# Designing a minibinder for a Natronococcus DUF7344 domain-containing protein

Target sequence: MAPNHDVSDAVDGLHDVCSHRTRRRLLRVLRTRSETTLEDVAAELAEGGDDTQARERARIEVALYHCHLPKMADRDVIEYDSESGRIRTTEATRVAWRLLQAREEAIRSNRDDDR

Starting binder, 75 residues: MDEREREGEEALRRYLSEEEFRELVREARNYRAGASKRLLRLLRKAYRRAKKRNADIREIRAQVYLFIESLFSQR

Predicted complex (target, then binder):
Amino acid sequence: MAPNHDVSDAVDGLHDVCSHRTRRRLLRVLRTRSETTLEDVAAELAEGGDDTQARERARIEVALYHCHLPKMADRDVIEYDSESGRIRTTEATRVAWRLLQAREEAIRSNRDDDR
Amino acid sequence: MDEREREGEEALRRYLSEEEFRELVREARNYRAGASKRLLRLLRKAYRRAKKRNADIREIRAQVYLFIESLFSQR
């Protein structure tokens, strides 16, 4: 009747998914749509001017493909087809969004709390 | 070059033609609009070929990622 290893691992996994800026930004993109692609996400996350945007987009695409999407899929936070680049939300995405929102509210309270 | 970076280069050369490998390196070094689409298409092609041969895709991805990051870091 013991435990709870699976629950603890799942919670740790959600914190790990939310611990990187790129994965947090991807989670925010997924709030506006339940299905997207690696390429669309990278284009949306890229910032800056023409040359800087193209370089940043390429780095984001490579990082998503090799690191972030596999990690999120391993934790079931997304469904990801690496051949098509298709990304879909899951039930666990909703839990990740709640964790992200709580983090943002804590940050906003500290920033807005002037005397 | 780091040992894992070298292994990443070797993996790409195993699963891409010499011409495809040179194009991949060019795309990674030359940041232009549209370059990322070609880079990703070449990477997907390499990994599809590796998967068909039952290669350990997680290890290959890790090695290739380090190699490609080294190309992005060049001056």

The site is mainly helical. Binder helix 3 meets target E61, Y65 and H66, helix 4 lies along target A58, R59, V62, A63 and H66, and a binder loop reaches target R55.

All structures and binding outcomes here are computed, not measured in the lab. Each step makes one or more swaps in the working design, the best so far, and only improvements are kept.

## Step 1

Does F72N give the target a stronger partner than the starting design?

Prediction: No, an equivalent one. Binder F72 covers target A58, R59 and V62, while asparagine holds no lasting contact. Binder E69 also loses its salt bridge to target R59, but binder L40 reaches target V62, which may compensate.

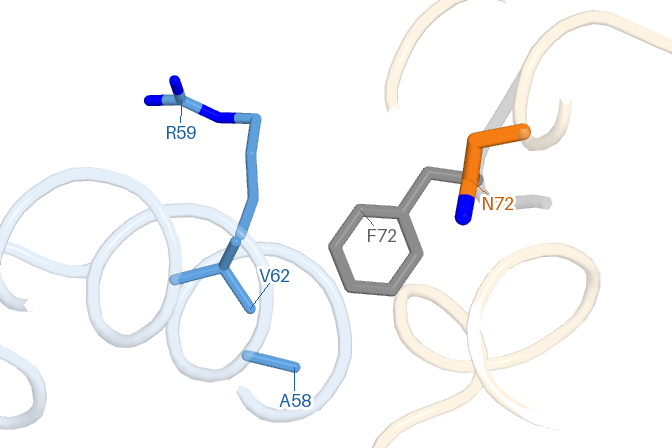
F72N beside target A58, R59 and V62, with the old side chain gray, the new one orange and target residues blue. The close-ups each come from a single predicted structure, whose polar contacts are dashed; some don't hold up in repeat predictions, and the text doesn't count them.

## Step 2

Is the interaction likely to be reinforced by R44F/E69D?

Prediction: No, likely undermined. Binder R44 originally rests against target Y65, and binder E69 pairs with target R59. The variant cannot be placed reliably, so the lost positive charge, the shorter acid or both could be responsible.

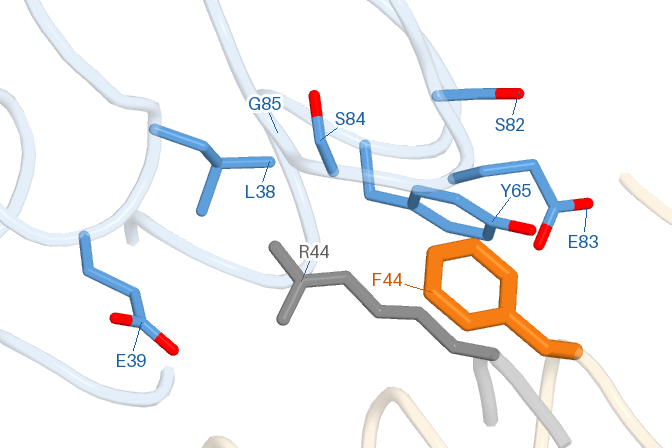
R44F with target residues including Y65, S82 and E83.

## Step 3

Claim: Y31H/R61I makes a better binder. Agree or disagree?

Prediction: Disagree; it is expected to bind worse. Binder Y31, in the loop, leans on target R55, and binder R61, in helix 4, on target H66. With both replaced, no dependable complex emerges, and their effects cannot be separated.

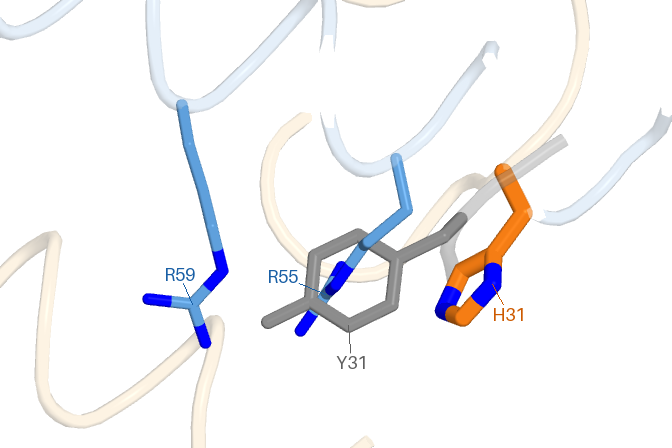
Y31H near target R55 and R59.

## Step 4

Could R48P/F72Q give the target a stronger partner?

Prediction: No, a comparable one. Binder Q72 gives up target V62 but hydrogen-bonds with target R55 and A58 and still meets R59, perhaps offsetting the loss of binder E69's salt bridge. Binder R48 only grazes target E83, so proline removes little contact, though it generally strains helices.

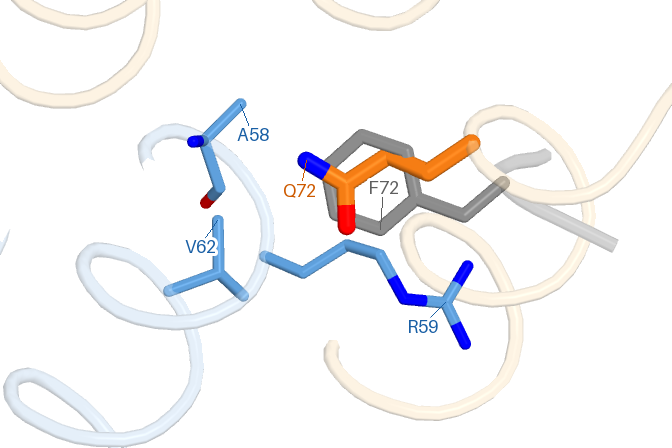
F72Q beside target A58, R59 and V62.

## Step 5

Is R58I likely to reinforce the interaction?

Prediction: No, likely left as is. Binder R58, in helix 4, forms a salt bridge with target D74, whereas isoleucine finds no stable partner. That charge pair appears dispensable.

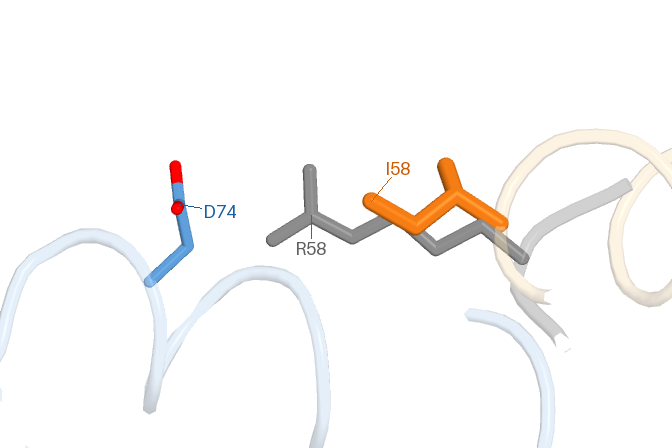
R58I near target D74.

## Step 6

Claim: R44L improves on the working design. Agree or disagree?

Prediction: Disagree; modelled binding is worse. Binder R44 lies against target Y65, and the leucine variant has no trustworthy placement. Together with the earlier phenylalanine variant, this suggests the position prefers a long, positively charged side chain to a purely hydrophobic one.

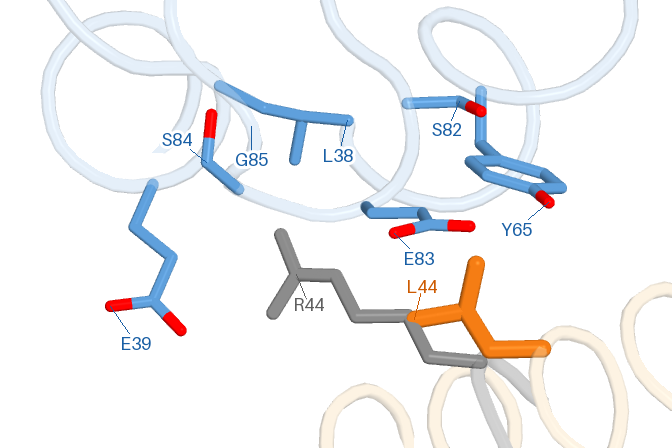
R44L with target residues including L38, Y65 and E83.

## Step 7

Does the target gain a stronger partner from Y47H?

Prediction: No, a weaker one. From helix 3, binder Y47 presses against target Y65 and H66 and hydrogen-bonds to H66. Histidine may be too short to do both jobs, although its own contacts remain uncertain.

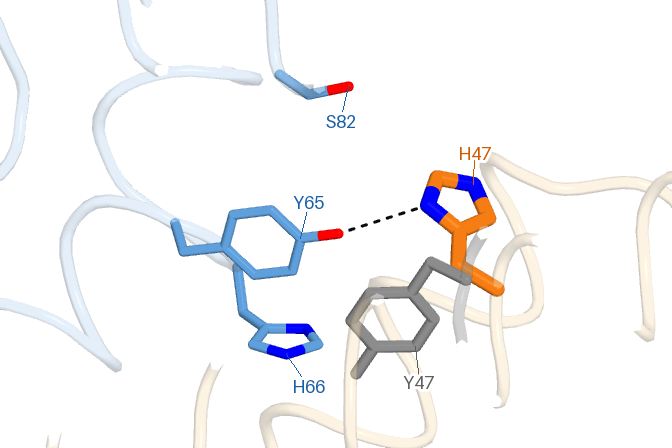
Y47H beside target Y65, H66 and S82.

## Step 8

Is the interaction likely to be strengthened by R61L?

Prediction: No, likely weakened. Binder R61 sits against target H66, and with leucine the complex is poorly defined. As with the earlier isoleucine variant, a branched hydrocarbon may be a poor neighbor for this polar ring.

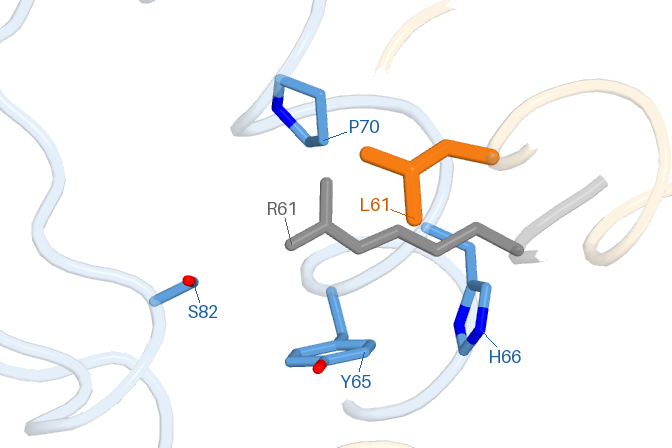
R61L near target Y65, H66, P70 and S82.

## Step 9

Claim: the Y31P variant is a better binder. Agree or disagree?

Prediction: Agree, it is expected to bind far better. Proline keeps the loop's contact with target R55 and adds target A54. Binder R29 gains a backbone hydrogen bond to target R55, while binder S36 and L40 settle against target E61 and L38, respectively. Proline restricts the backbone and may hold the loop in a shape that seats its neighbors. Y31P enters the working design.

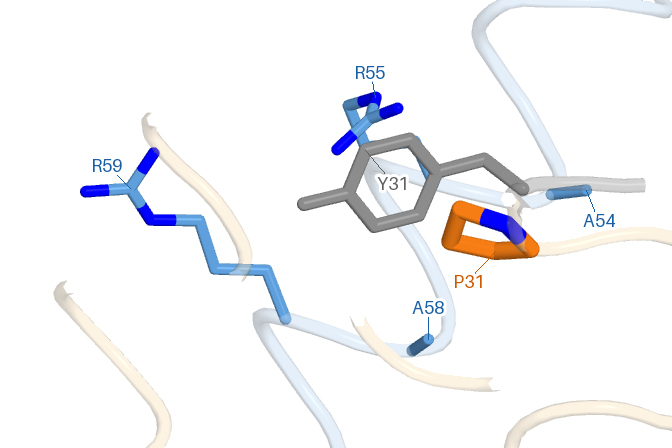
Y31P beside target A54, R55, A58 and R59.

## Step 10

Would R48E/F72A give the target a stronger partner?

Prediction: No, a far weaker one. Binder R48 now forms a salt bridge with target E83, which glutamate could turn into repulsion. Alanine removes the binder ring covering target A58, R59 and V62. Either could matter, and the variant yields no reliable structure to distinguish them.

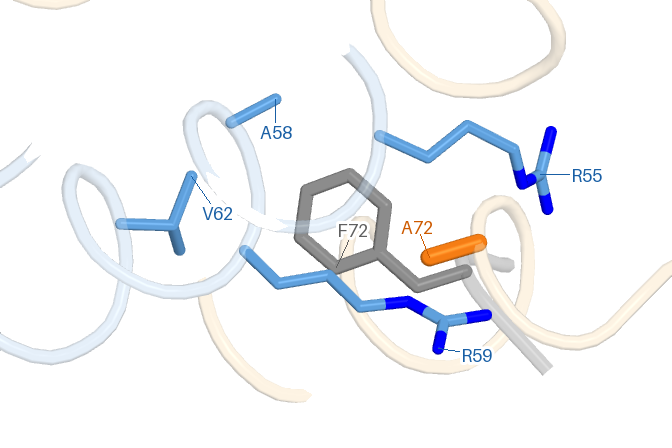
F72A near target R55, A58, R59 and V62.

## Step 11

Is L40M/F67Y likely to reinforce the interaction?

Prediction: Yes, likely reinforced. In helix 3, binder M40 trades target L38 for V62 while keeping target E61 and Y65. Binder Y65 gains target C67, although binder R44 loses its packing against target E83, and binder R61 its hydrogen bond to the backbone of target Y65.

Flexible methionine may fit this surface better. Binder position 67 has no lasting target contact before or after, but neither swap is tested alone. Both are carried forward.

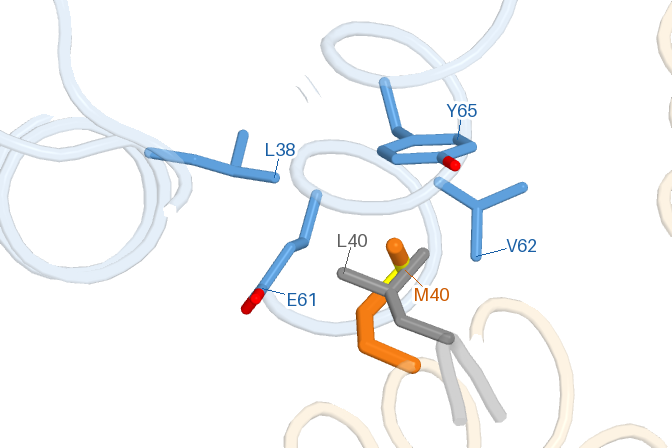
L40M among target L38, E61, V62 and Y65.

## Step 12

Claim: P31H makes a better binder than the working design. Agree or disagree?

Prediction: Disagree; computed binding is worse. Histidine hydrogen-bonds to target R55 but leaves target A54. Binder R29 loses its backbone bond to target R55, and binder S36 its packing against target R57 and E61. Loop shape seems to outweigh the added hydrogen bond.

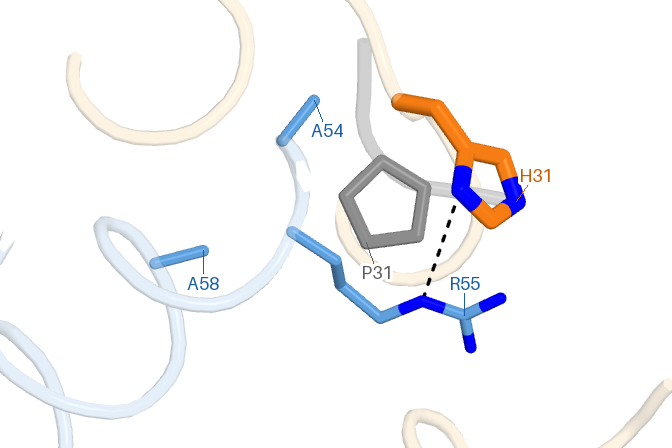
P31H beside target A54, R55 and A58.

## Step 13

Does D56N offer the target a stronger partner?

Prediction: No, an equivalent one. Neither residue at this binder loop position engages the target consistently, which probably explains why removing the charge matters little.

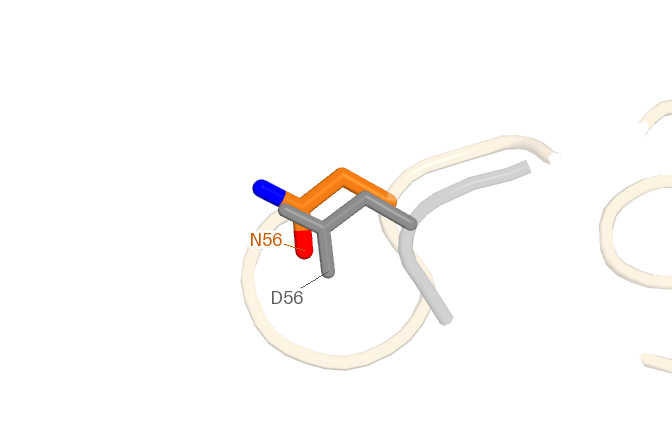
D56N, with no target residue close enough to be drawn.

## Step 14

Is the interaction likely to be reinforced by L39I/R61H?

Prediction: No, likely undermined. Binder L39, in helix 3, just brushes target A58, and isoleucine brushes target V62 as well. Binder H61 lies against target Y65 and H66, which arginine now only skims. These contacts do not explain the decline.

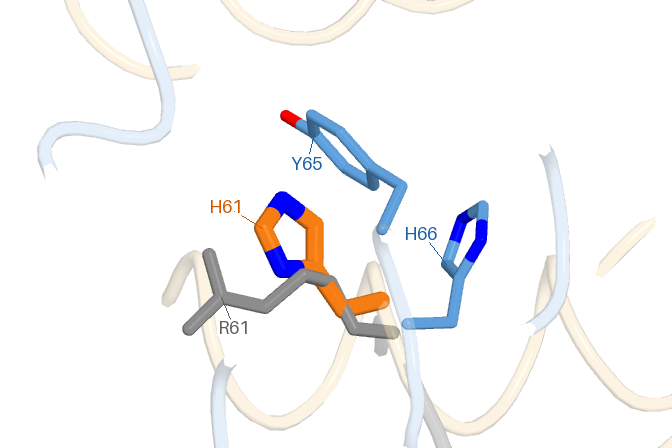
R61H, made together with L39I, beside target Y65 and H66.

## Step 15

Claim: R61H alone makes a better binder. Agree or disagree?

Prediction: Disagree; it is about equal. Histidine rests on target Y65 and seems an adequate polar substitute. The previous decline therefore points to L39I, alone or in combination, perhaps because branching near the backbone suits a helix less well.

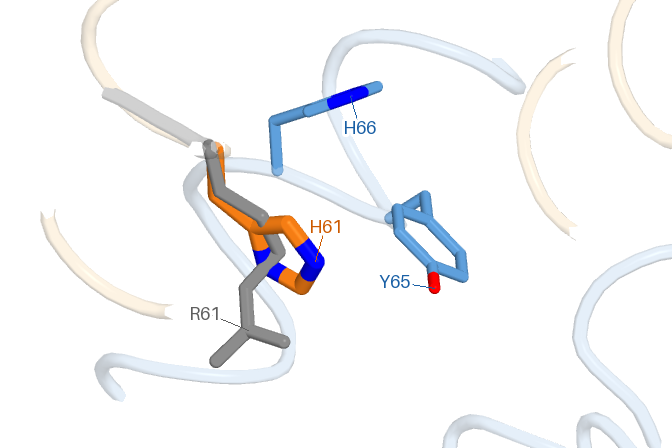
R61H beside target Y65 and H66.

## Step 16

Could Y47V/Y65V give the target a stronger partner?

Prediction: No, a much weaker one. Binder Y47 engages target Y65 and H66, while binder Y65 spans target V62, A63, H66 and C67. Valines probably cannot fill the space these rings leave around target H66. The variant's placement is uncertain, as is each swap's share of the loss.

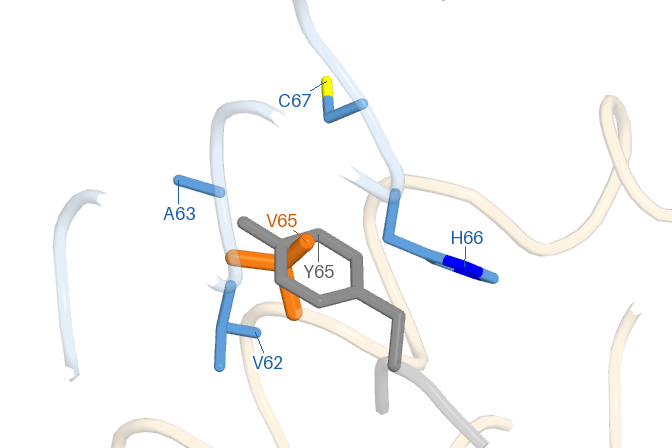
Binder Y65V near target V62, A63, H66 and C67.

## Step 17

Is R44K likely to reinforce the interaction?

Prediction: No, likely unchanged. Binder R44 now hydrogen-bonds to the backbone of target S82, whereas lysine lies along target Y65. Unlike leucine or phenylalanine, lysine retains flexible reach and positive charge, which may be what this position needs. The working design keeps arginine.

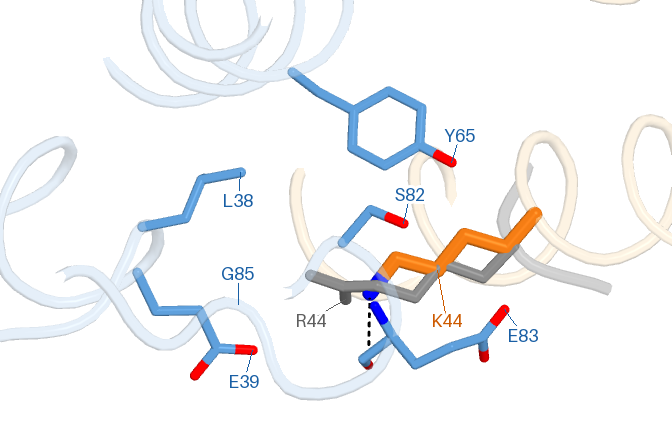
R44K with target residues including Y65, S82 and E83.

## Which design comes out best?

Y31P/L40M/F67Y is predicted to bind far better than the start, with a confidently modelled interface.

Final sequence: MDEREREGEEALRRYLSEEEFRELVREARNPRAGASKRLMRLLRKAYRRAKKRNADIREIRAQVYLYIESLFSQR

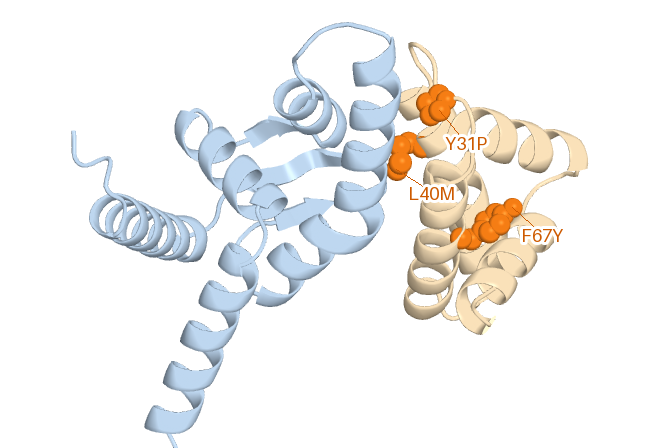
The final complex, with the target pale blue, the binder pale orange and side chains changed from the start as orange spheres.

## What does this target want from a binder?

The predictions favor proline at binder position 31, against target A54 and R55, and tyrosines at binder positions 47 and 65, around target H66. They also favor binder M40 over target E61, V62 and Y65, though only tested alongside Y67.

Binder position 44 appears to want arginine or lysine, and position 61 a polar residue such as arginine or histidine. Binder R48 and F72 tolerate some replacements in the starting design, but R48E/F72A is very costly once P31 is present, so keeping both is the cautious choice. The charges at binder positions 56 and 58 seem optional.

The predictions argue against hydrophobic replacements at binder positions 44 and 61, shrinking the tyrosine pair, replacing the loop proline and, less directly, isoleucine at binder position 39.